Side-chain swaps in a minibinder against Rpo11

The starting design was a helical minibinder of 86 residues, modeled with its first and third helices against Rpo11, a DNA-directed RNA polymerase subunit from a Nitrososphaerales archaeon. All structures and effects on binding described here were computed, and none was tested by experiment.

Target sequence: MMPNYLSKKDDVLEVRFVNEDIALADILHHELLKDEKVIFAGVAPSHPLLAENKLIIQSKGDPTKILLRSVERALATIKEMLDKTESILGKRGV

Starting binder sequence: NKERKKIKKIIIVIMIQIIAPLLKLILALLKIFEKEGDEEIVKEIEKLAEKYEKKEEELRKEVSDEEYKMGMKIARALYKIFSKNN

In silico complex, binder last:
Amino acid sequence: MMPNYLSKKDDVLEVRFVNEDIALADILHHELLKDEKVIFAGVAPSHPLLAENKLIIQSKGDPTKILLRSVERALATIKEMLDKTESILGKRGV
Amino acid sequence: NKERKKIKKIIIVIMIQIIAPLLKLILALLKIFEKEGDEEIVKEIEKLAEKYEKKEEELRKEVSDEEYKMGMKIARALYKIFSKNN
């Protein structure tokens, strides 16, 4: 069964996030806004008690490809941040 | 100092929690394209996602819910600052 958190229709892709993933939606929204092919990117909260969020992407071209490259940029950035933070915490010394 | 080390540790926990779902999202998107020859890459990404999910579960126990919420706000802000420099 296809993951129900991905829904695509024409040039619009929707990604559903559970409450633990609000930072993920925020980060991806940030990356999407840098992409010149993106017509619209927004996070729409669902019901407050359900703790569910939805990332909506409308783009020129295939929004699935645009999301993929945004996720790749986010991962690279997070890994770089993690590496730098771990280095500062003294993994090199006493 | 101890307070700064604690905050940095909390930030590390949060960043690891973000990596696992990013890897899972990459897997889902790659499967939509269903390219031949991607099987080995998909399996490697699956292994990485499992590794980080396990690390997330272990490290989550080391922070309180209040520390987690604070760390999440800080990590989101740091992400935006860090990504501007790249």

The binder's first helix laid Ile12, Met15, Ile19, Leu22, Leu29 and Phe33 along a largely hydrophobic stripe running from target Leu89 to Thr64. On its third helix, Tyr79 lay between two target helices, and Arg76 and Lys80 formed salt bridges with target Asp26. This design was the first reference, the best so far, against which a candidate was compared. Below, residues belong to the binder unless assigned to the target.

The L22V candidate would be expected to bind far more weakly than the reference. Leu22 had nestled among target Leu24, Val71, Ala74 and Leu75, and with valine no reliable placement emerged. The shorter, beta-branched side chain probably could not fill this hollow.

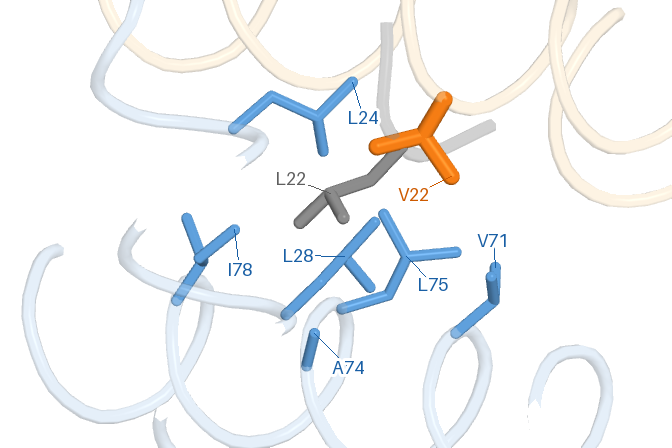
L22V near target Leu24, Val71, Ala74 and Leu75, with the old side chain gray, the new one orange and target residues blue. In every panel, a dashed line is a polar contact in that particular model; the text goes by what most predictions agree on, which may be fewer bonds.

With I19E, the binder was predicted to associate far less readily. Isoleucine had rested on target Leu75 and Ile78, which glutamate only grazed, and the distant bridge from Lys80 to target Asp26 disappeared. A carboxylate is costly to strip of water and apparently suited this oily patch poorly.

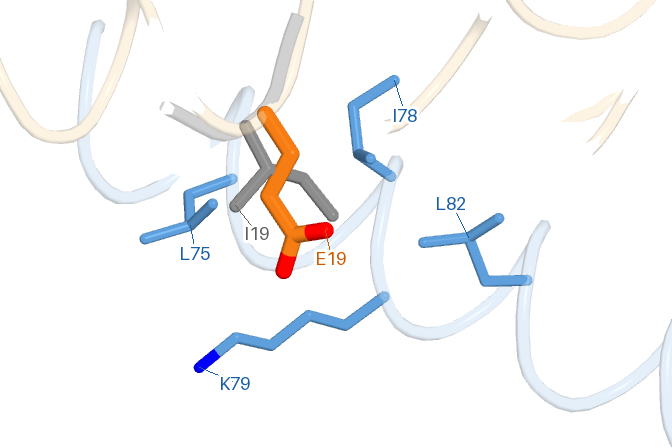
I19E beside target Leu75, Ile78, Lys79 and Leu82.

For Y79R, the computed consequence was a large loss in complex formation. Tyr79 had touched target Ile27, His30, Ala74, Thr77, Ile78 and Met81 while hydrogen bonding to target Glu31. Arginine gave no trustworthy pose, suggesting that a flexible, charged chain could not replace the enclosed ring.

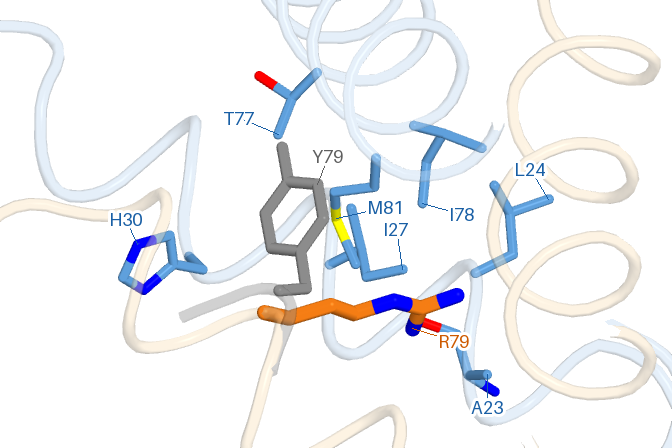
Y79R laid onto the earlier pose, among target Ile27, His30, Ile78 and Met81.

One would expect the I12M candidate to bind about as tightly as the reference. Methionine met the same target residues as isoleucine, Leu82, Thr85, Glu86 and Leu89, so the site seemed to accept either hydrophobic shape. Ile12 was retained.

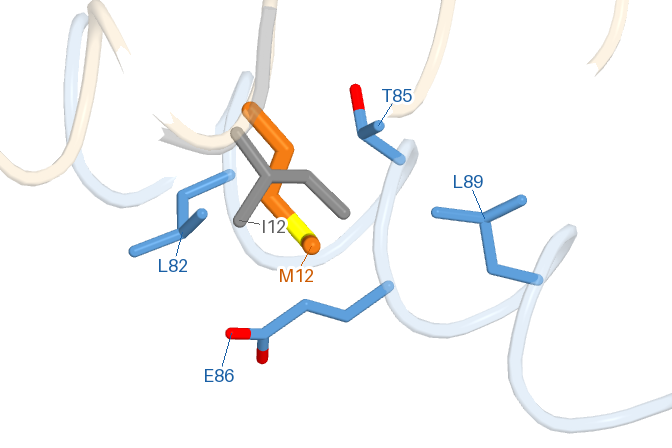
I12M beside target Leu82, Thr85, Glu86 and Leu89.

Combining L25R, I32V and S83T made predicted association far less favorable. Arg25 exchanged leucine's contact with target Val71 for target Asn4, Phe17 and Leu24, while Val32 lost target Met2 and Thr64. Thr83 kept the hydrogen bond to target His30. Arginine's new hydrogen bond to target Asn4 apparently could not repay the lost packing.

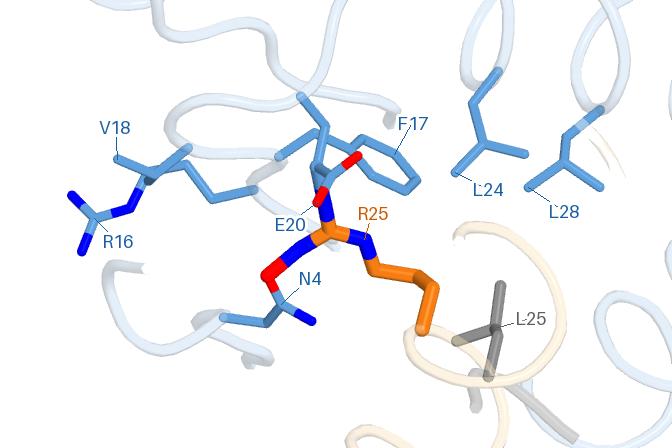
L25R near target Asn4, Phe17 and Leu24.

L23V, A75W and R76Q together brought a large loss in modeled binding. Leu23 had been marginal, but Gln76 gave up arginine's salt bridge to target Asp26, and bulky Trp75 took over the contact with target Ala23. The binder shifted, perhaps through crowding, the missing charge or both.

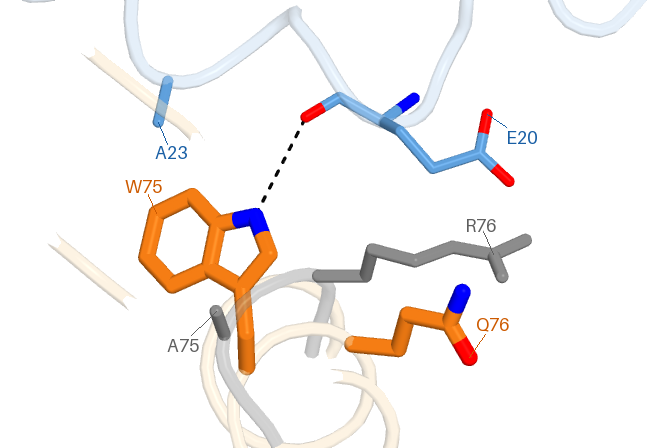
R76Q and A75W near target Glu20 and Ala23, with the old binder laid onto the new pose.

The candidate with K9I, F33T and Y52W would be expected to bind more weakly. Thr33 scarcely reached target Thr64 and Lys65, which phenylalanine had covered, and the other swaps removed faint contacts. Threonine may have been too small, though its effect was not isolated.

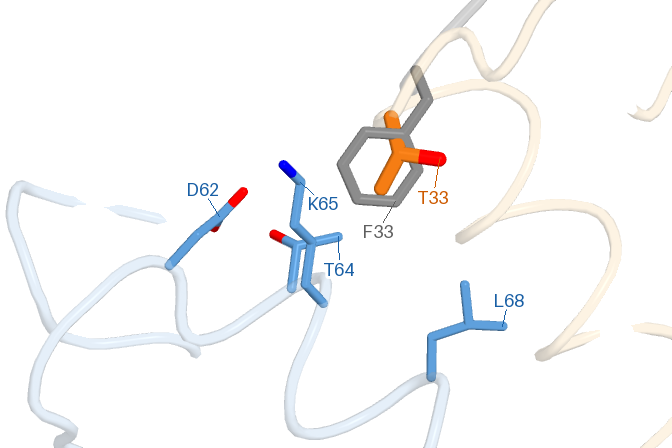
F33T beside target Thr64, Lys65 and Leu68.

With M15A, L30V and Y52S, the binder was predicted to associate less readily. Met15 had spanned target Met81, Leu82 and Thr85, whereas alanine made no lasting contact. Since positions 30 and 52 had hardly touched the target, the missing methionine was the likeliest cause.

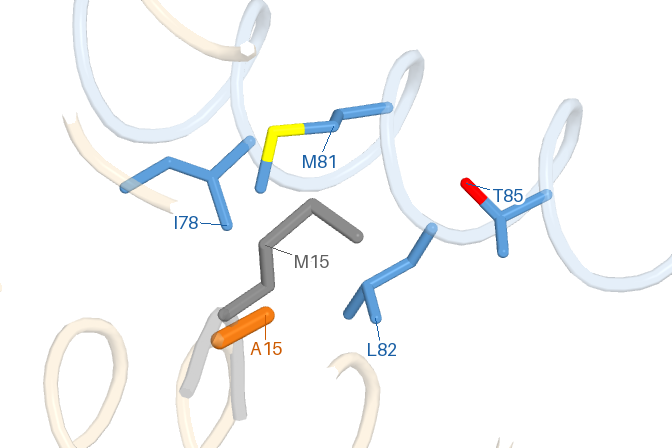
M15A opposite target Met81, Leu82 and Thr85.

The computed result of M15E, L29F and F82M was a large loss. Glu15 kept only a trace of methionine's packing, at target Leu82. Phe29 added target Leu6 and Thr64, while Met82 lost target Thr77. Charge on the hydrophobic stripe plausibly hurt, but the other swaps could have contributed.

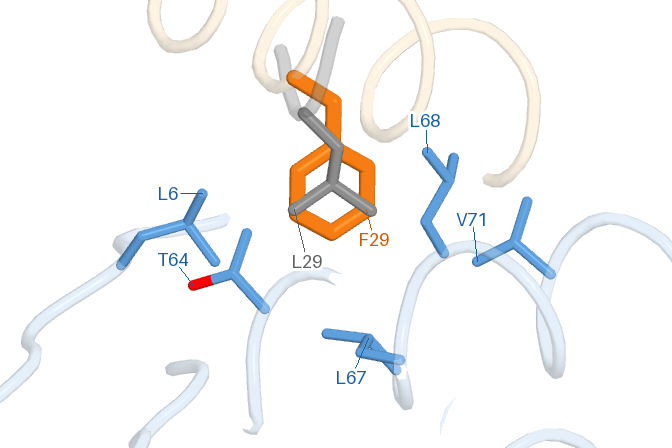
L29F among target Leu6, Thr64, Leu67 and Leu68.

One would expect F33L to make the binder hold the target more tightly. Leucine preserved the contacts with target Thr64 and Lys65, and nearby Leu29 now also reached target Thr64, although Lys5 loosened from target Leu89. A more compact hydrophobic side chain may have let this end of the helix settle. This candidate became the reference.

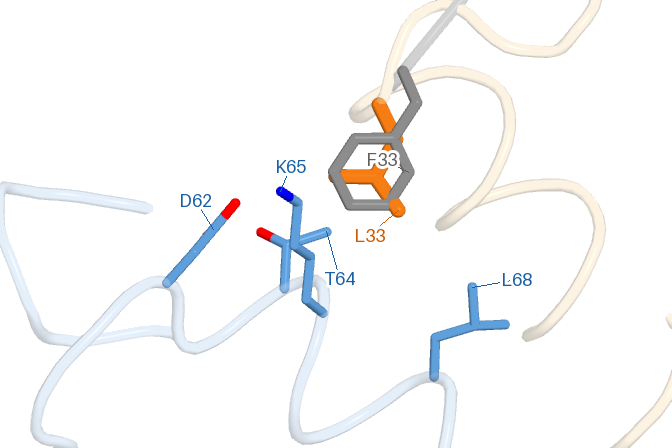
F33L beside target Thr64, Lys65 and Leu68.

Adding K5E, P21F and E46K gave a binder predicted to associate far less readily. Phe21 engaged target Asp21 and Leu24, where proline had made little contact, while Glu5 and Lys46 stayed off the target. The pose shifted and Ile12 lost target Leu82 and Thr85, which may have outweighed the local gain.

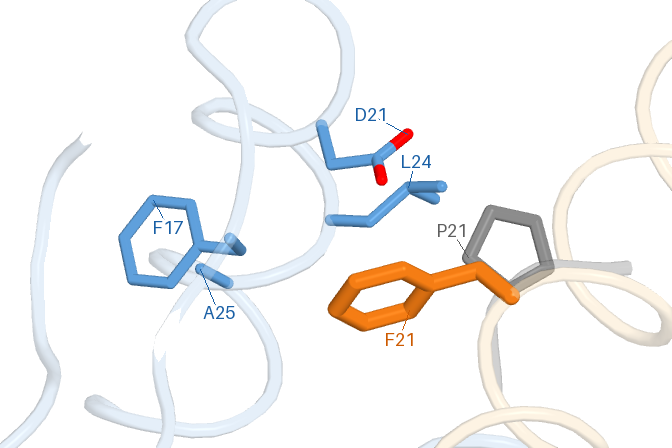
P21F near target Phe17, Asp21 and Leu24.

For L22H, L33D and M72E, the modeled outcome was a large loss. His22 put a polar ring in leucine's hydrophobic hollow, and Asp33 approached the like charge of target Asp62. Either could explain the result. Glu72 kept methionine's contact with target Ala23.

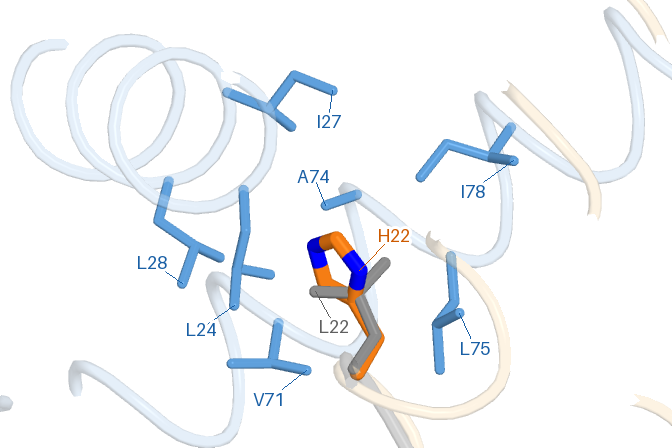
L22H among target Leu24, Leu28, Val71 and Leu75.

The Q17Y, K24M and Y52L candidate would be expected to bind far more weakly. Tyr17 lost a faint contact with target Asp21, Met24 brushed target Met1 and Met2, and Leu52 newly reached target Leu75. The binder moved, and Lys8 left target Ile88 and Leu89. The contacts did not reveal which swap was responsible.

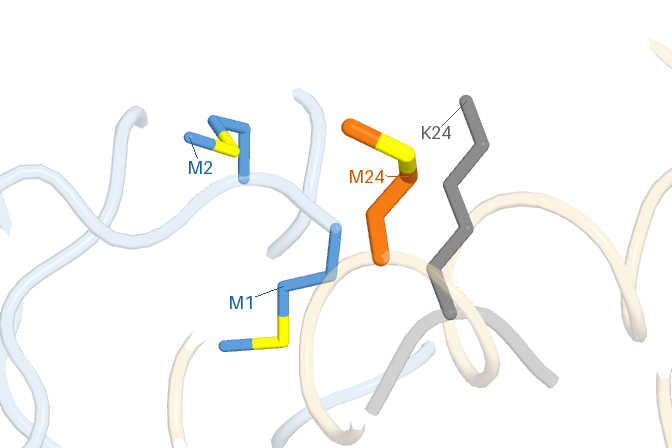
K24M beside target Met1 and Met2.

With L25I, L29F and Y68R, predicted association was far poorer. Ile25 still met target Val71, and position 68 remained outside the interface. Phe29 traded target Leu68 for Leu6, while Ile32 and Leu33 both lost target Thr64, as though the larger ring had pried that end away.

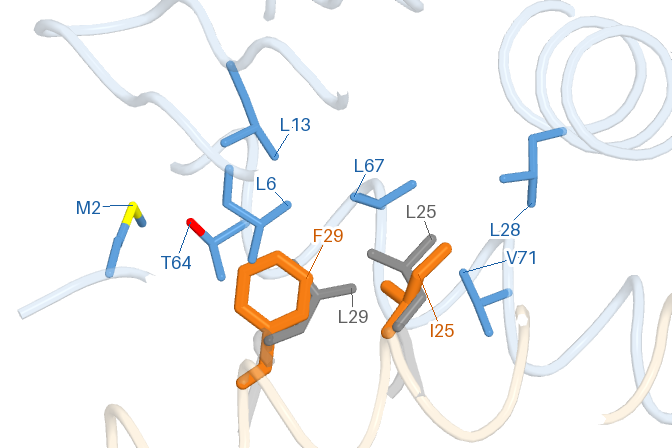
L29F and L25I near target Leu6, Thr64, Leu67 and Val71.

L22V, L23V and K24A produced a large computed loss in complex formation. No dependable pose was found. Leu23 and Lys24 had been peripheral, and L22V alone had behaved similarly, so shortening Leu22 was probably enough.

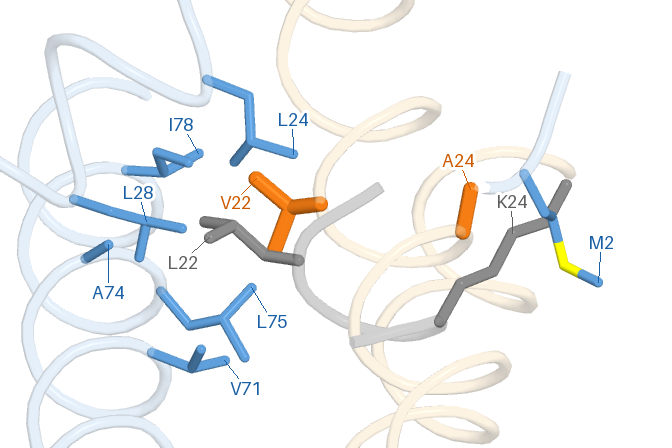
L22V and K24A with target Met2, Leu24, Val71 and Leu75.

One would expect R4E, K8R and I32A to leave binding about as tight as before. Position 4 made no lasting contact, Arg8 kept target Ile88 but not Leu89, and Ala32 kept target Met2 but not Thr64. These edges seemed tolerant, and the reference was unchanged.

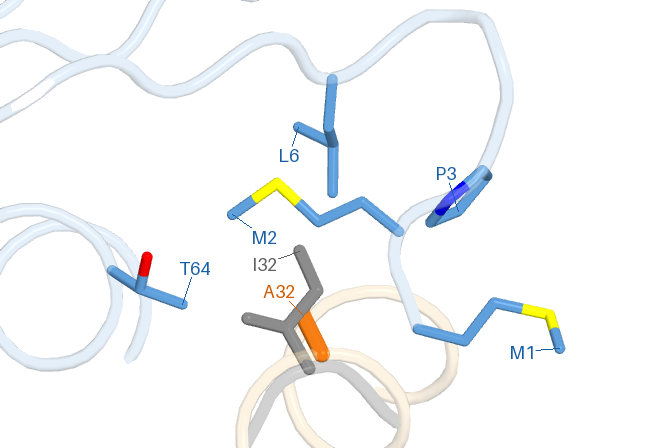
I32A near target Met2, Pro3 and Thr64.

The L29Y candidate was predicted to associate far less readily. Leucine had fitted against target Thr64, Leu67 and Leu68, but tyrosine lay against target Pro3 and Leu6 instead. Together with both L29F candidates, this suggested that an aromatic ring fitted poorly here.

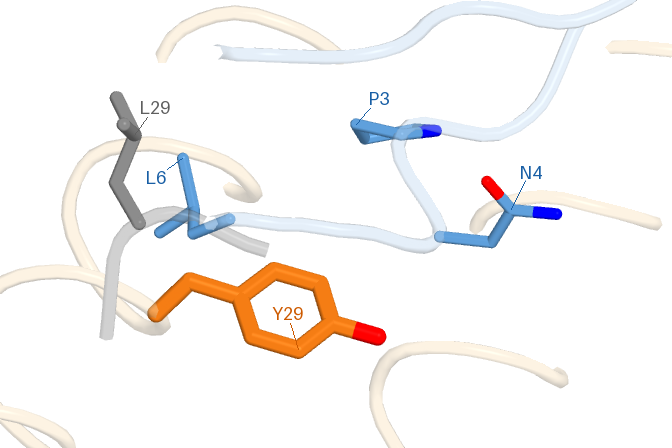
L29Y near target Pro3, Asn4 and Leu6, with the old binder laid onto the new pose.

For K8L, Q17K and I32A, the computed consequence was a gain. Leu8 lay against target Thr85 and Leu89, where lysine had met target Ile88 and Leu89. Lys17 turned a glancing contact with target Asp21 into a salt bridge, and Ala32 kept target Met2. Hydrophobic packing and charge pairing may both have helped, but neither was isolated. All three swaps entered the reference.

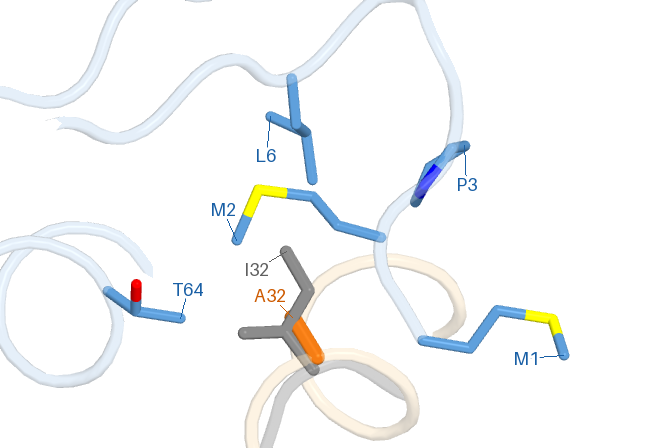
I32A beside target Met2, Leu6 and Thr64.

With K5E, P21F and K84P, one would expect tighter binding than for that new reference. Glu5 kept target Leu89 but lost lysine's contact with target Arg92. Phe21 spread over target Phe17, Glu20 and Leu24, of which proline had grazed only the last. Position 84, previously free, made a backbone hydrogen bond to target Lys34, and Lys17 now paired with target Glu20. K5E and P21F had earlier accompanied a large loss, so their value apparently depended on the surrounding sequence. These swaps were kept.

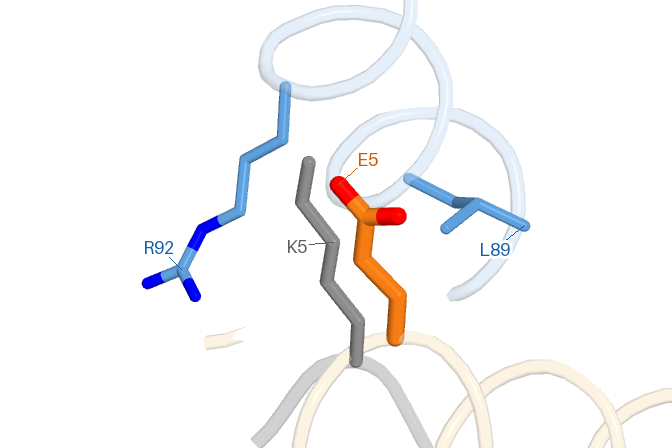
K5E beside target Leu89 and Arg92.

This last candidate was the best overall. It carried K5E, K8L, Q17K, P21F, I32A, F33L and K84P, had a confidently modeled interface, and was predicted to bind far better than the starting design.

Final binder sequence: NKEREKILKIIIVIMIKIIAFLLKLILALLKALEKEGDEEIVKEIEKLAEKYEKKEEELRKEVSDEEYKMGMKIARALYKIFSPNN

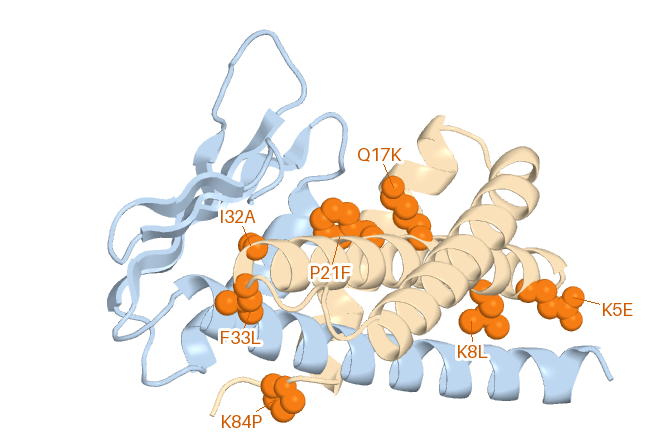
The final complex, with the target pale blue, the binder pale orange and side chains that differ from the start as orange spheres.

Against this target, the predictions favored a continuous hydrophobic face on the first helix, with leucine at 22, 29 and 33, isoleucine at 19, methionine at 15, and isoleucine or methionine at 12. On the third helix they favored Tyr79 between the target helices and, less certainly, Arg76 opposite target Asp26. Leu8, Phe21, Pro84 and a Lys17 near target Glu20 and Asp21 were supported only as parts of combinations. The predictions argued against charged or polar groups in the hydrophobic face, shortened side chains at 15 or 22, aromatic rings at 29 and arginine at 79, and against new contacts gained at the cost of unseating the first helix.